Q: The target is the KTSC domain-containing protein from Scopulibacillus.
Target sequence: MNFTTFNKDFSRLESFDTIGYDRQTETLQIIFFDGSKKTYFHVSEQTVFRFLLSENKEAYYENVIDDKFKDDKKARTYTN
Starting nanobody sequence: QVKLEESGGGSVQTGGSLRLTCAASGRIDSNYVVGWFRQAPGKEREFVSGIILGNGISGYADSVKGRFTISRDNAKNTVDLQMNSLKPEDTAIYYCAAGPLERGGLADRNFDYWGQGTQVTVSS

Predicted starting complex, target first:
Amino acid sequence: MNFTTFNKDFSRLESFDTIGYDRQTETLQIIFFDGSKKTYFHVSEQTVFRFLLSENKEAYYENVIDDKFKDDKKARTYTN
Amino acid sequence: QVKLEESGGGSVQTGGSLRLTCAASGRIDSNYVVGWFRQAPGKEREFVSGIILGNGISGYADSVKGRFTISRDNAKNTVDLQMNSLKPEDTAIYYCAAGPLERGGLADRNFDYWGQGTQVTVSS
Repeated sequence: MNFTTFNKDFSRLESFDTIGYDRQTETLQIIFFDGSKKTYFHVSEQTVFRFLLSENKEAYYENVIDDKFKDDKKARTYTN
Repeated sequence: QVKLEESGGGSVQTGGSLRLTCAASGRIDSNYVVGWFRQAPGKEREFVSGIILGNGISGYADSVKGRFTISRDNAKNTVDLQMNSLKPEDTAIYYCAAGPLERGGLADRNFDYWGQGTQVTVSS
């Protein structure tokens, strides 16, 4: 899994700064500022590309990633 | 300063293939997307495909997905666009561009570096 960490001030991030993706398993991971992690399954590379290139990554996460993939079969929450 | 130079443009018939190459002179930050835009006569320049240098994650405009494949070669400092199943609607000037991941955006205003463009013509 490859991780990208953003400078929160340049990216306007409020809850997380780190996004991981595994192309082969189509698995997306979000690492929040409190150290908690949320893992999403069946996330296409195209979706992750648009997420990483979005001008408002916090809004994209809330409105696209968490909204579309919050089904229990498509997401897991892990406590650090 | 980074300079981008496109090559591989030309004329083909419908159903044909072309491979475009974007060569960068100078170092581009790994947190940049390098990609392709195109501008057809009388139309606005539009995003075609991009690849993030640091992780290789790539994306496509809906109109080209499944027909075009973007790839990178970090050793050669190049990004290639393999264009298959070409249609007359793909006729345009193709531009290589590079922009920062942190600011984001897939409009031309979001990209810092631009090549001069290479013509692709697809005849019926």
Every structure and every binding effect discussed here is computed from modelled interfaces, not measured.
Start with leucine 106 to methionine, in CDR3, counting residues sequentially along the chain. What is the expected binding outcome?

A: Probably unchanged binding, so the starting sequence stays the working design. Leu106 packs on the target's Phe49 and Leu53. Met106 keeps Leu53 but loses Phe49, and the binder's Ile52 also gives up Leu53. Both side chains are hydrophobic and similar in size, which may be why so little changes.

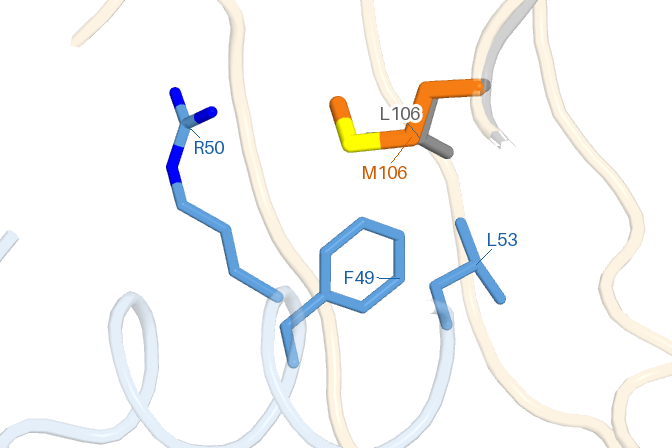
Leucine 106 to methionine near the target's Phe49, Arg50 and Leu53, with the old side chain in gray, the new one in orange and target residues in blue. The close-ups each come from a single predicted structure, whose polar contacts are dashed; only those that persist from model to model count as bonds in the text.

Q: Next, asparagine 55 to tyrosine, in CDR2. What does this do to the binder's affinity for the target?

A: It is predicted to raise it, and this mutant becomes the working design. Asn55 makes one hydrogen bond, to the target's Thr4. Tyr55 keeps a bond to Thr4, adds side-chain bonds to the backbone of Asn2, Thr4 and Ile19, and packs on Asn2, Tyr21 and Leu52. The likely reason is that tyrosine offers both a broad aromatic face and a polar hydroxyl, where asparagine is small and only polar.

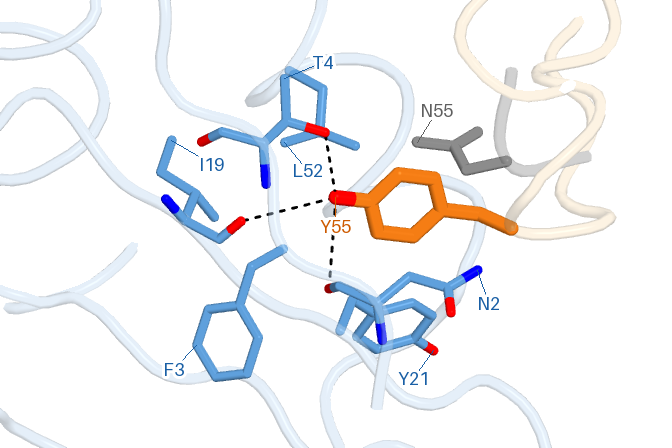
Asparagine 55 to tyrosine, with the target's Asn2, Phe3, Thr4, Ile19, Tyr21 and Leu52.

Q: Now three substitutions together: isoleucine 52 to leucine in CDR2, with glycine 105 to leucine and asparagine 110 to tyrosine in CDR3. In what direction, if any, do they move binding?

A: Downward, by the prediction; the working design stands. Ile52 packs on the target's Phe49, Leu52 and Leu53, and Leu52 in the binder loses the last of these. Gly105 and Asn110 only graze the target, whereas Leu105 packs on Phe10 and Glu55, and Tyr110 on Phe10. The added CDR3 bulk evidently doesn't pay for itself, perhaps because it disturbs the fit, but the trio can't be separated.

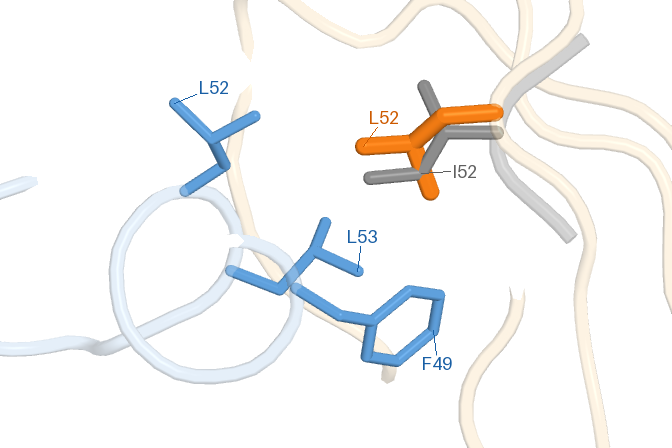
Isoleucine 52 to leucine, beside the target's Phe49, Leu52 and Leu53.

Q: Take tyrosine 55 to glutamine in CDR2, plus arginine 103 to asparagine and arginine 109 to lysine in CDR3. Is the effect on affinity positive, negative or null?

A: Negative, as modelled, so nothing is carried forward. Gln55 keeps packing on the target's Asn2 and a bond to Thr4, but loses the backbone bonds and the contacts with Tyr21 and Leu52. Arg103 packs on Phe10 and bonds to Ser11 through its backbone; Asn103 merely grazes Phe10. Arg109 packs on Phe10 and bonds to its backbone, while Lys109 finds no steady partner. Losing the aromatic ring at 55 probably contributes, though the other two changes may matter as well.

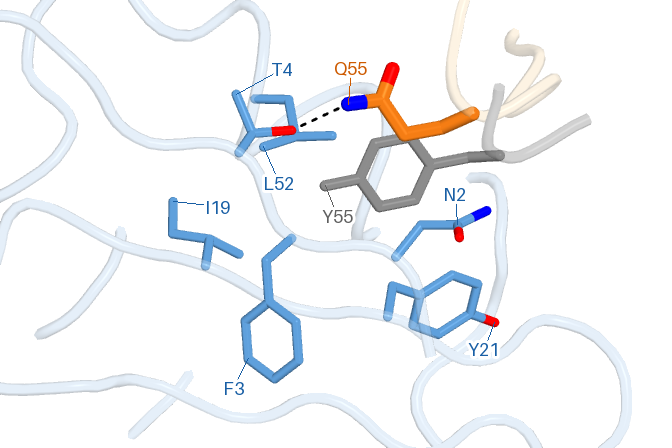
Tyrosine 55 to glutamine, with the target's Asn2, Phe3, Thr4, Ile19, Tyr21 and Leu52.

Q: Briefly: leucine 106 to tyrosine, alanine 107 to valine and asparagine 110 to glycine, all in CDR3, and binding?

A: Predicted to impair it; the working design is kept. Tyr106 still packs on the target's Leu53, as Leu106 does. Ala107 and Asn110 have only glancing contacts, and their replacements have none that last. Elsewhere, Tyr55 loses its bond to the backbone of Asn2 and Ile52 its packing on Leu53. These small shifts don't clearly explain the drop.

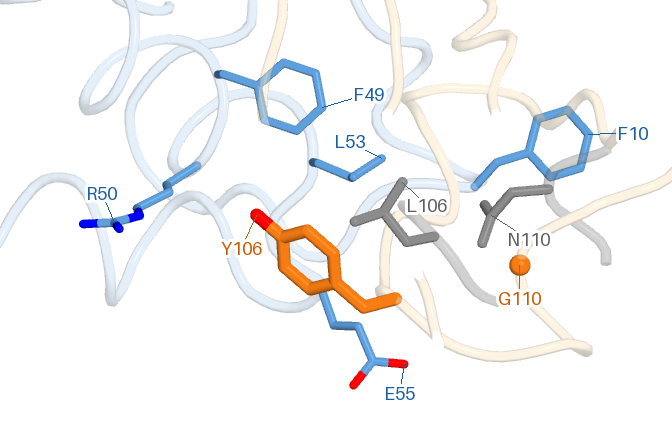
Leucine 106 to tyrosine and asparagine 110 to glycine, near the target's Phe10, Phe49, Arg50, Leu53 and Glu55.

Q: Can a mutant with glycine 56 to serine in CDR2, and arginine 103 to tyrosine and alanine 107 to valine in CDR3, out-bind the working design?

A: No, it is predicted to fall short, and the working design is unchanged. Ser56 keeps the backbone bond to the target's Arg23, and Val107 grazes Glu55 just as Ala107 does. Tyr103 still packs on Phe10 but loses the backbone bond to Ser11. That lost bond is the clearest difference, so it may play a part, but the combination proves nothing about position 103 alone.

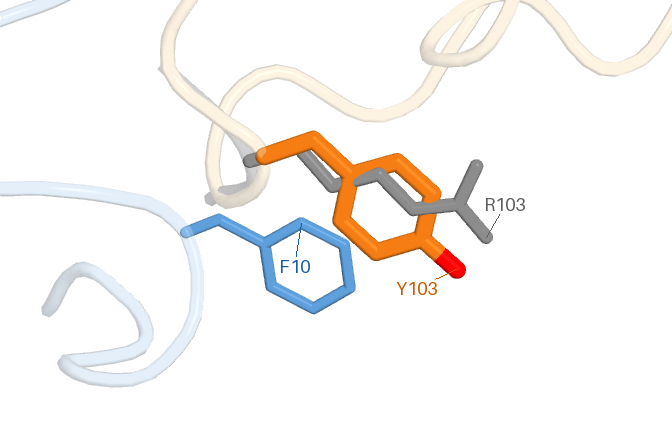
Arginine 103 to tyrosine, facing the target's Phe10.

Q: Consider tyrosine 55 to phenylalanine in CDR2, with glycine 105 to serine and asparagine 110 to valine in CDR3. What is the expected binding outcome?

A: Probably unchanged binding, so the working design remains. Phe55 loses every hydrogen bond Tyr55 makes, yet still packs on the target's Asn2, Tyr21 and Leu52 and adds Phe3. Ser105 bonds to and packs on Glu55, Val110 packs on Phe10, and the binder's Arg109 gains a salt bridge with Glu55. The retained ring and the new CDR3 contacts may together offset the missing hydroxyl.

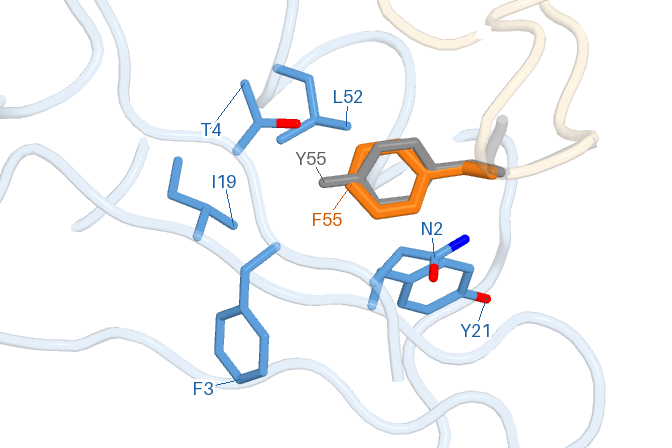
Tyrosine 55 to phenylalanine, with the target's Asn2, Phe3, Thr4, Ile19, Tyr21 and Leu52.

Q: What do glycine 50 to arginine, tyrosine 55 to isoleucine and serine 58 to arginine, all in CDR2, do to the affinity?

A: They are predicted to lower it by a large margin; the working design holds. Before the change, Gly50 grazes the target's Phe49, Tyr55 makes its network of bonds and packing, and Ser58 bonds to Glu45 through its backbone. Afterwards the model can't place the binder reliably, so there are no new contacts to interpret. Two added positive charges and a lost aromatic ring could each be harmful, but which matters most is unknown.

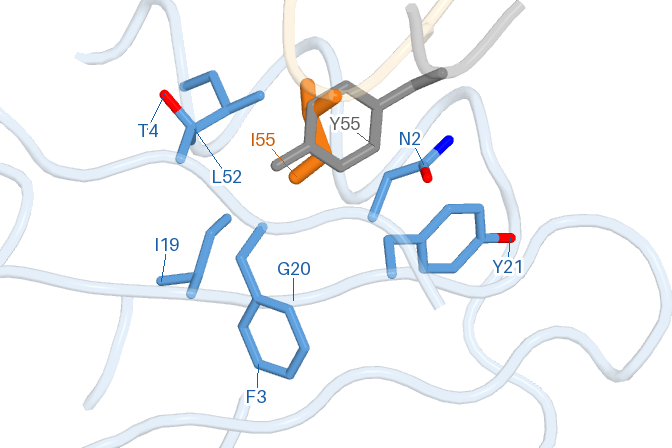
Tyrosine 55 to isoleucine, with the target's Asn2, Phe3, Thr4, Ile19, Gly20, Tyr21 and Leu52.

Q: In what direction do tyrosine 55 to aspartate in CDR2, and glutamate 102 to tyrosine and glycine 104 to asparagine in CDR3, move binding?

A: Downward, as predicted, so they are not kept. Asp55 packs only on the target's Asn2, with a backbone bond to Arg23. Glu102 pairs backbone to backbone with Asn7; Tyr102 has no steady contact. Gly104 has a backbone bond to Lys57, while the side chain of Asn104 bonds to Ser11, Lys57 and the backbone of Phe10. Those new polar bonds don't rescue the trio, possibly because a small charged aspartate can't cover what the tyrosine ring covers.

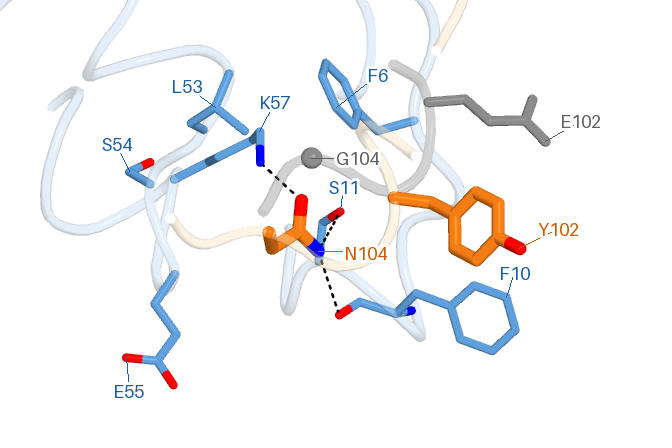
Glycine 104 to asparagine and glutamate 102 to tyrosine, near the target's Phe6, Phe10, Ser11, Leu53, Ser54, Glu55 and Lys57.

Q: Arginine 109 to aspartate, alone, in CDR3: positive, negative or null for affinity?

A: Null, by the prediction, and the working design stays. Arg109 packs on the target's Phe10 and bonds to its backbone, while Asp109 hardly reaches it. Even a reversal of charge leaves the ranking about level, which suggests that those arginine contacts contribute little in this model.

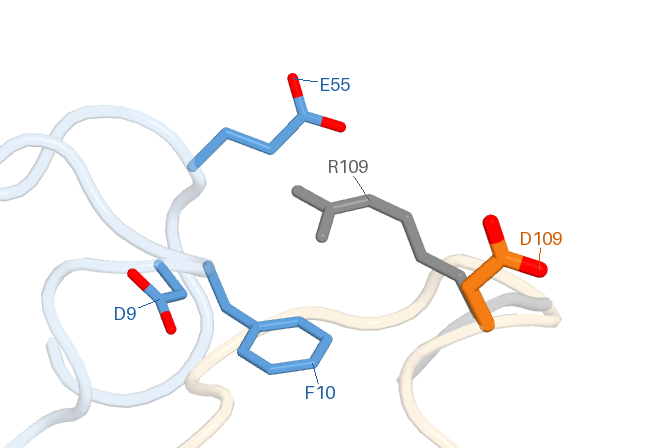
Arginine 109 to aspartate, near the target's Asp9, Phe10 and Glu55.

Q: Briefly: glutamate 102 to arginine, alone, in CDR3, and binding?

A: Predicted to impair it severely; the working design is retained. Glu102 pairs through its backbone with the target's Asn7. Arg102 packs on Phe10 instead, and that pairing is gone. Tyr55, over in CDR2, also loses its packing on Asn2 and its bond to that residue's backbone. The reversed charge may shift how the binder sits, though the contacts don't fully account for so large a loss.

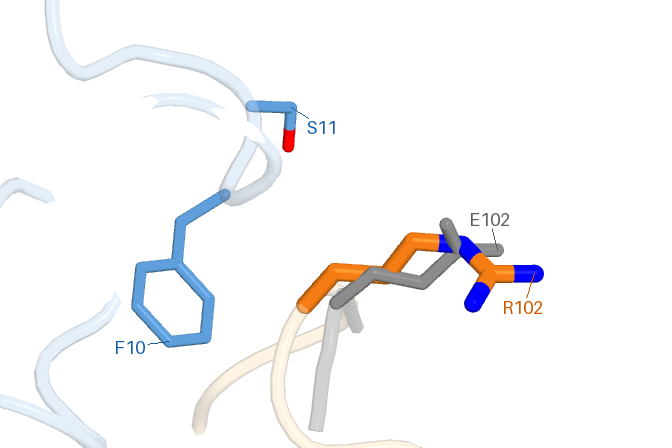
Glutamate 102 to arginine, near the target's Phe10 and Ser11, with the old binder laid onto the new pose.

Q: Can valine 33 to isoleucine in CDR1, isoleucine 52 to glutamine in CDR2 and arginine 103 to lysine in CDR3 together out-bind the working design?

A: No, the mutant is predicted to fall far short, and the working design continues. Val33 packs on the target's Leu53, and Ile33 adds Phe49. Ile52 packs on Phe49, Leu52 and Leu53, all of which Gln52 gives up for a bond to Thr4. Lys103 loses Phe10 and Ser11 and just brushes Glu55. Placing a polar glutamine against a hydrophobic patch is a plausible cause, but the three changes are not isolated.

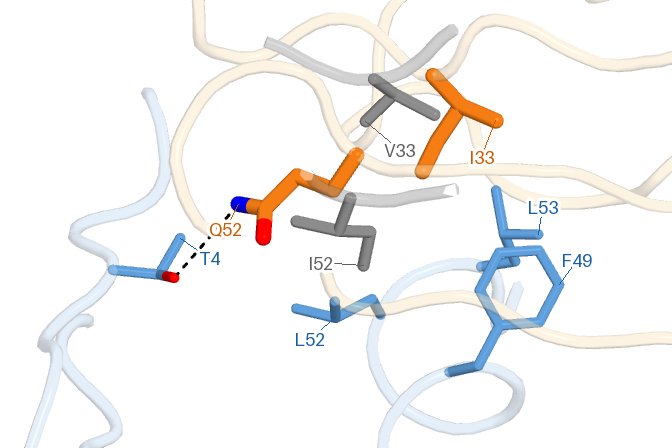
Isoleucine 52 to glutamine and valine 33 to isoleucine, near the target's Thr4, Phe49, Leu52 and Leu53.

Q: Back to position 106 in CDR3, with leucine to arginine alone. What is the expected binding outcome?

A: Probably unchanged binding; the working design stays put. Leu106 packs on the target's Leu53, and so does Arg106. The arginine side chain has a long hydrocarbon stretch, which may stand in for leucine here despite the added charge.

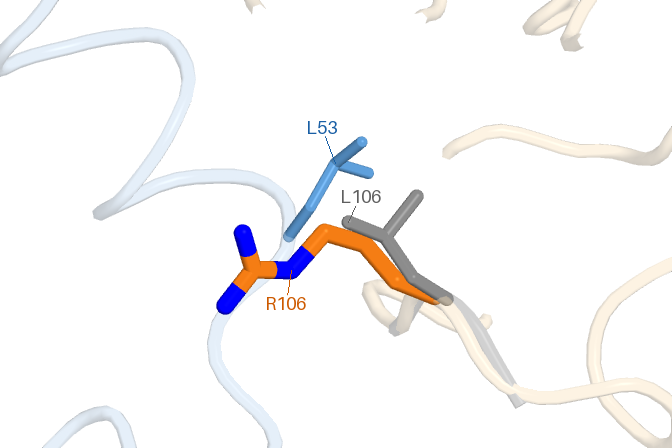
Leucine 106 to arginine, beside the target's Leu53.

Q: What does isoleucine 57 to tyrosine, alone, in CDR2, do to the affinity?

A: It is predicted to lower it greatly, so the working design is kept. Ile57 packs on the target's Tyr21, Arg23, Glu45, Val48 and Phe49. Tyr57 loses Val48 and Phe49, but gains packing on Leu52 and bonds to Asn2 and the backbone of Tyr21. Meanwhile Tyr55 loses its bonds to the backbone of Asn2 and Thr4. The larger ring probably crowds its neighbor, so more contacts at one position needn't mean a better interface.

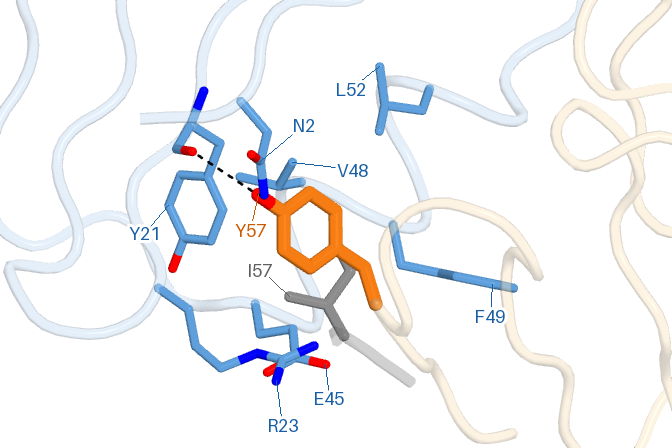
Isoleucine 57 to tyrosine, with the target's Asn2, Tyr21, Arg23, Glu45, Val48, Phe49 and Leu52.

Q: In what direction does glycine 50 to phenylalanine, alone, in CDR2, move binding?

A: Sharply downward, according to the prediction; the working design is unaltered. Gly50 only grazes the target's Phe49, while Phe50 packs on both Phe49 and Leu53. Yet the binder's Phe47 loses Phe49, Ile57 loses Val48, and Tyr55 loses its bond to the backbone of Asn2. A side chain this large likely pushes established contacts aside.

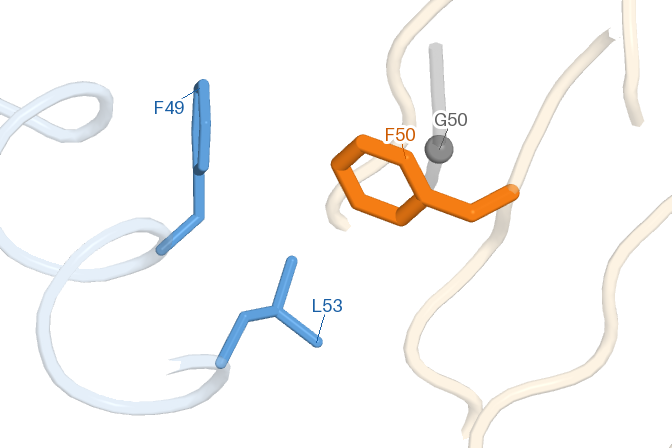
Glycine 50 to phenylalanine, against the target's Phe49 and Leu53.

Q: Glycine 56 to aspartate and glycine 59 to arginine in CDR2, with arginine 103 to lysine in CDR3: positive, negative or null?

A: Negative, as modelled, and the working design stands. Asp56 keeps the backbone bond to the target's Arg23 and adds a salt bridge with it. Arg59 packs on Phe49 and Arg50, placing like charges close together, and the binder's Asp62 loses its salt bridge with Arg50. Lys103 trades firm contact with Phe10 for glancing touches. Repulsion around Arg50 may outweigh the new salt bridge, though the shares can't be divided.

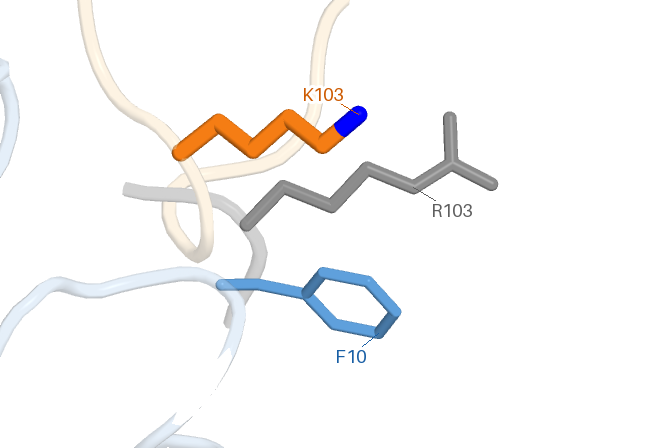
Arginine 103 to lysine, near the target's Phe10.

Q: Briefly: glycine 59 to serine, alone, in CDR2, and binding?

A: Predicted to impair it; the working design remains. Gly59 only grazes the target's Phe49, while Ser59 packs on it and bonds to Gln46. In exchange, Asp62 loses its salt bridge with Arg50, and Tyr55 its bond to the backbone of Asn2. Even a small side chain here seems to cost more nearby than it earns.

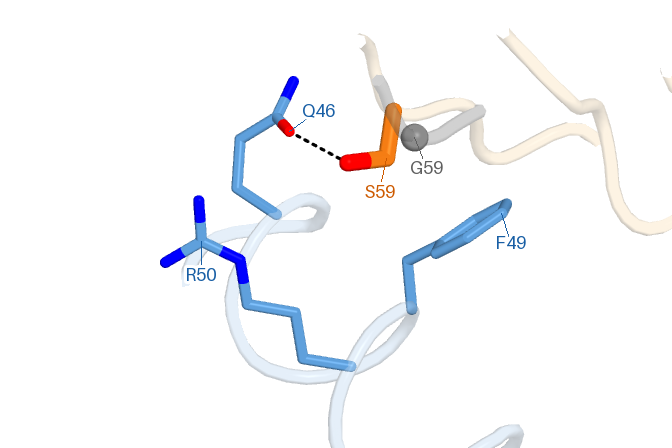
Glycine 59 to serine, near the target's Gln46, Phe49 and Arg50.

Q: Can glycine 104 to isoleucine, alone, in CDR3, out-bind the working design?

A: No, it is predicted to fall short, and it isn't carried forward. Gly104 has a backbone bond to the target's Lys57. Ile104 loses it and packs on Phe10, Ser11 and Glu55. The backbone bonds from Glu102 to Asn7 and from Arg103 to Ser11 vanish too. The branched side chain probably disturbs the close approach of this loop.

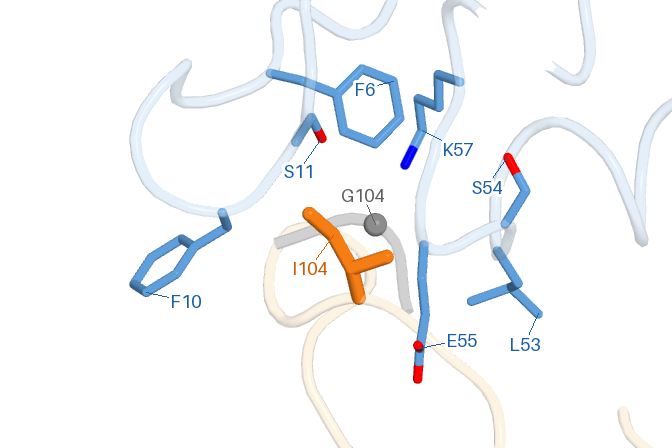
Glycine 104 to isoleucine, near the target's Phe6, Phe10, Ser11, Leu53, Ser54, Glu55 and Lys57.

Q: Then glycine 50 to leucine, glycine 54 to methionine and glycine 56 to arginine, all in CDR2. What is the expected binding outcome?

A: Probably improved binding, and this mutant becomes the working design. Gly50 grazes the target's Phe49, whereas Leu50 packs on it. Gly54 has a backbone bond to Asn2, which Met54 replaces with packing. Arg56 loses Gly56's backbone bond to Arg23 and only skims that residue. Added hydrophobic cover may explain the gain, but no single substitution can claim it.

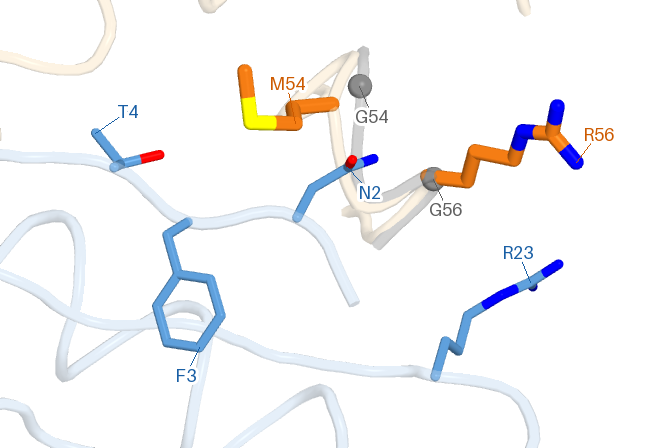
Glycine 54 to methionine and glycine 56 to arginine, near the target's Asn2, Phe3, Thr4 and Arg23.

Q: Which design is the overall best, and how does it compare with the start?

A: It is this last mutant, carrying Leu50, Met54, Tyr55 and Arg56. Its predicted binding is far better than that of the starting design, and its modelled interface is confident.
Final sequence: QVKLEESGGGSVQTGGSLRLTCAASGRIDSNYVVGWFRQAPGKEREFVSLIILMYRISGYADSVKGRFTISRDNAKNTVDLQMNSLKPEDTAIYYCAAGPLERGGLADRNFDYWGQGTQVTVSS

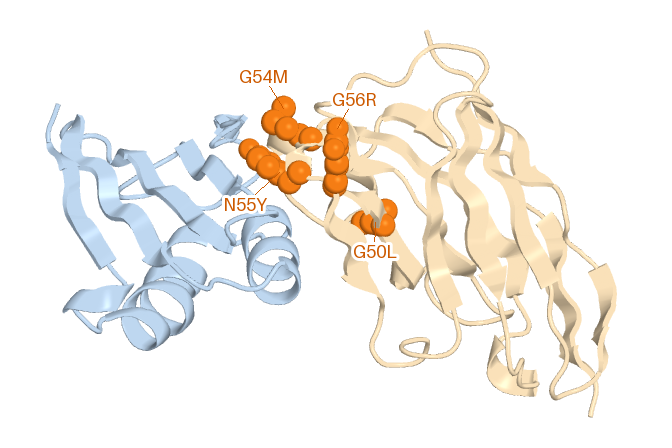
The whole final complex, with the target in pale blue, the binder in pale orange and the side chains that differ from the start as orange spheres.

Q: What does this target want from a binder?

A: The predictions favor a CDR2 that lays hydrophobic and aromatic side chains over the target's Phe49, Leu52, Leu53 and Tyr21. Position 55 wants an aromatic ring: tyrosine is a clear gain over asparagine, and phenylalanine holds level in company, while glutamine, aspartate and isoleucine all appear in weaker combinations. Position 57 favors isoleucine over tyrosine. Position 52 also seems to suit isoleucine, though leucine and glutamine were tried only alongside other changes.

Size needs care. At position 50, phenylalanine alone is strongly unfavorable, while leucine belongs to a winning trio with Met54 and Arg56, whose separate merits are unresolved. Glycine is favored at 59 and 104, where serine and isoleucine, respectively, lose ground on their own.

In CDR3, the predictions favor keeping Glu102, since arginine there is very costly. Arg103 is best left alone too, although its replacements were never tested singly. Positions 106 and 109 are more forgiving: methionine or arginine at 106, and aspartate at 109, each hold level.

The things to avoid are bulk that displaces neighboring contacts, polar groups facing the hydrophobic patch and, more tentatively, extra positive charge near the target's Arg50. A new contact is worth having only if the surrounding ones survive it.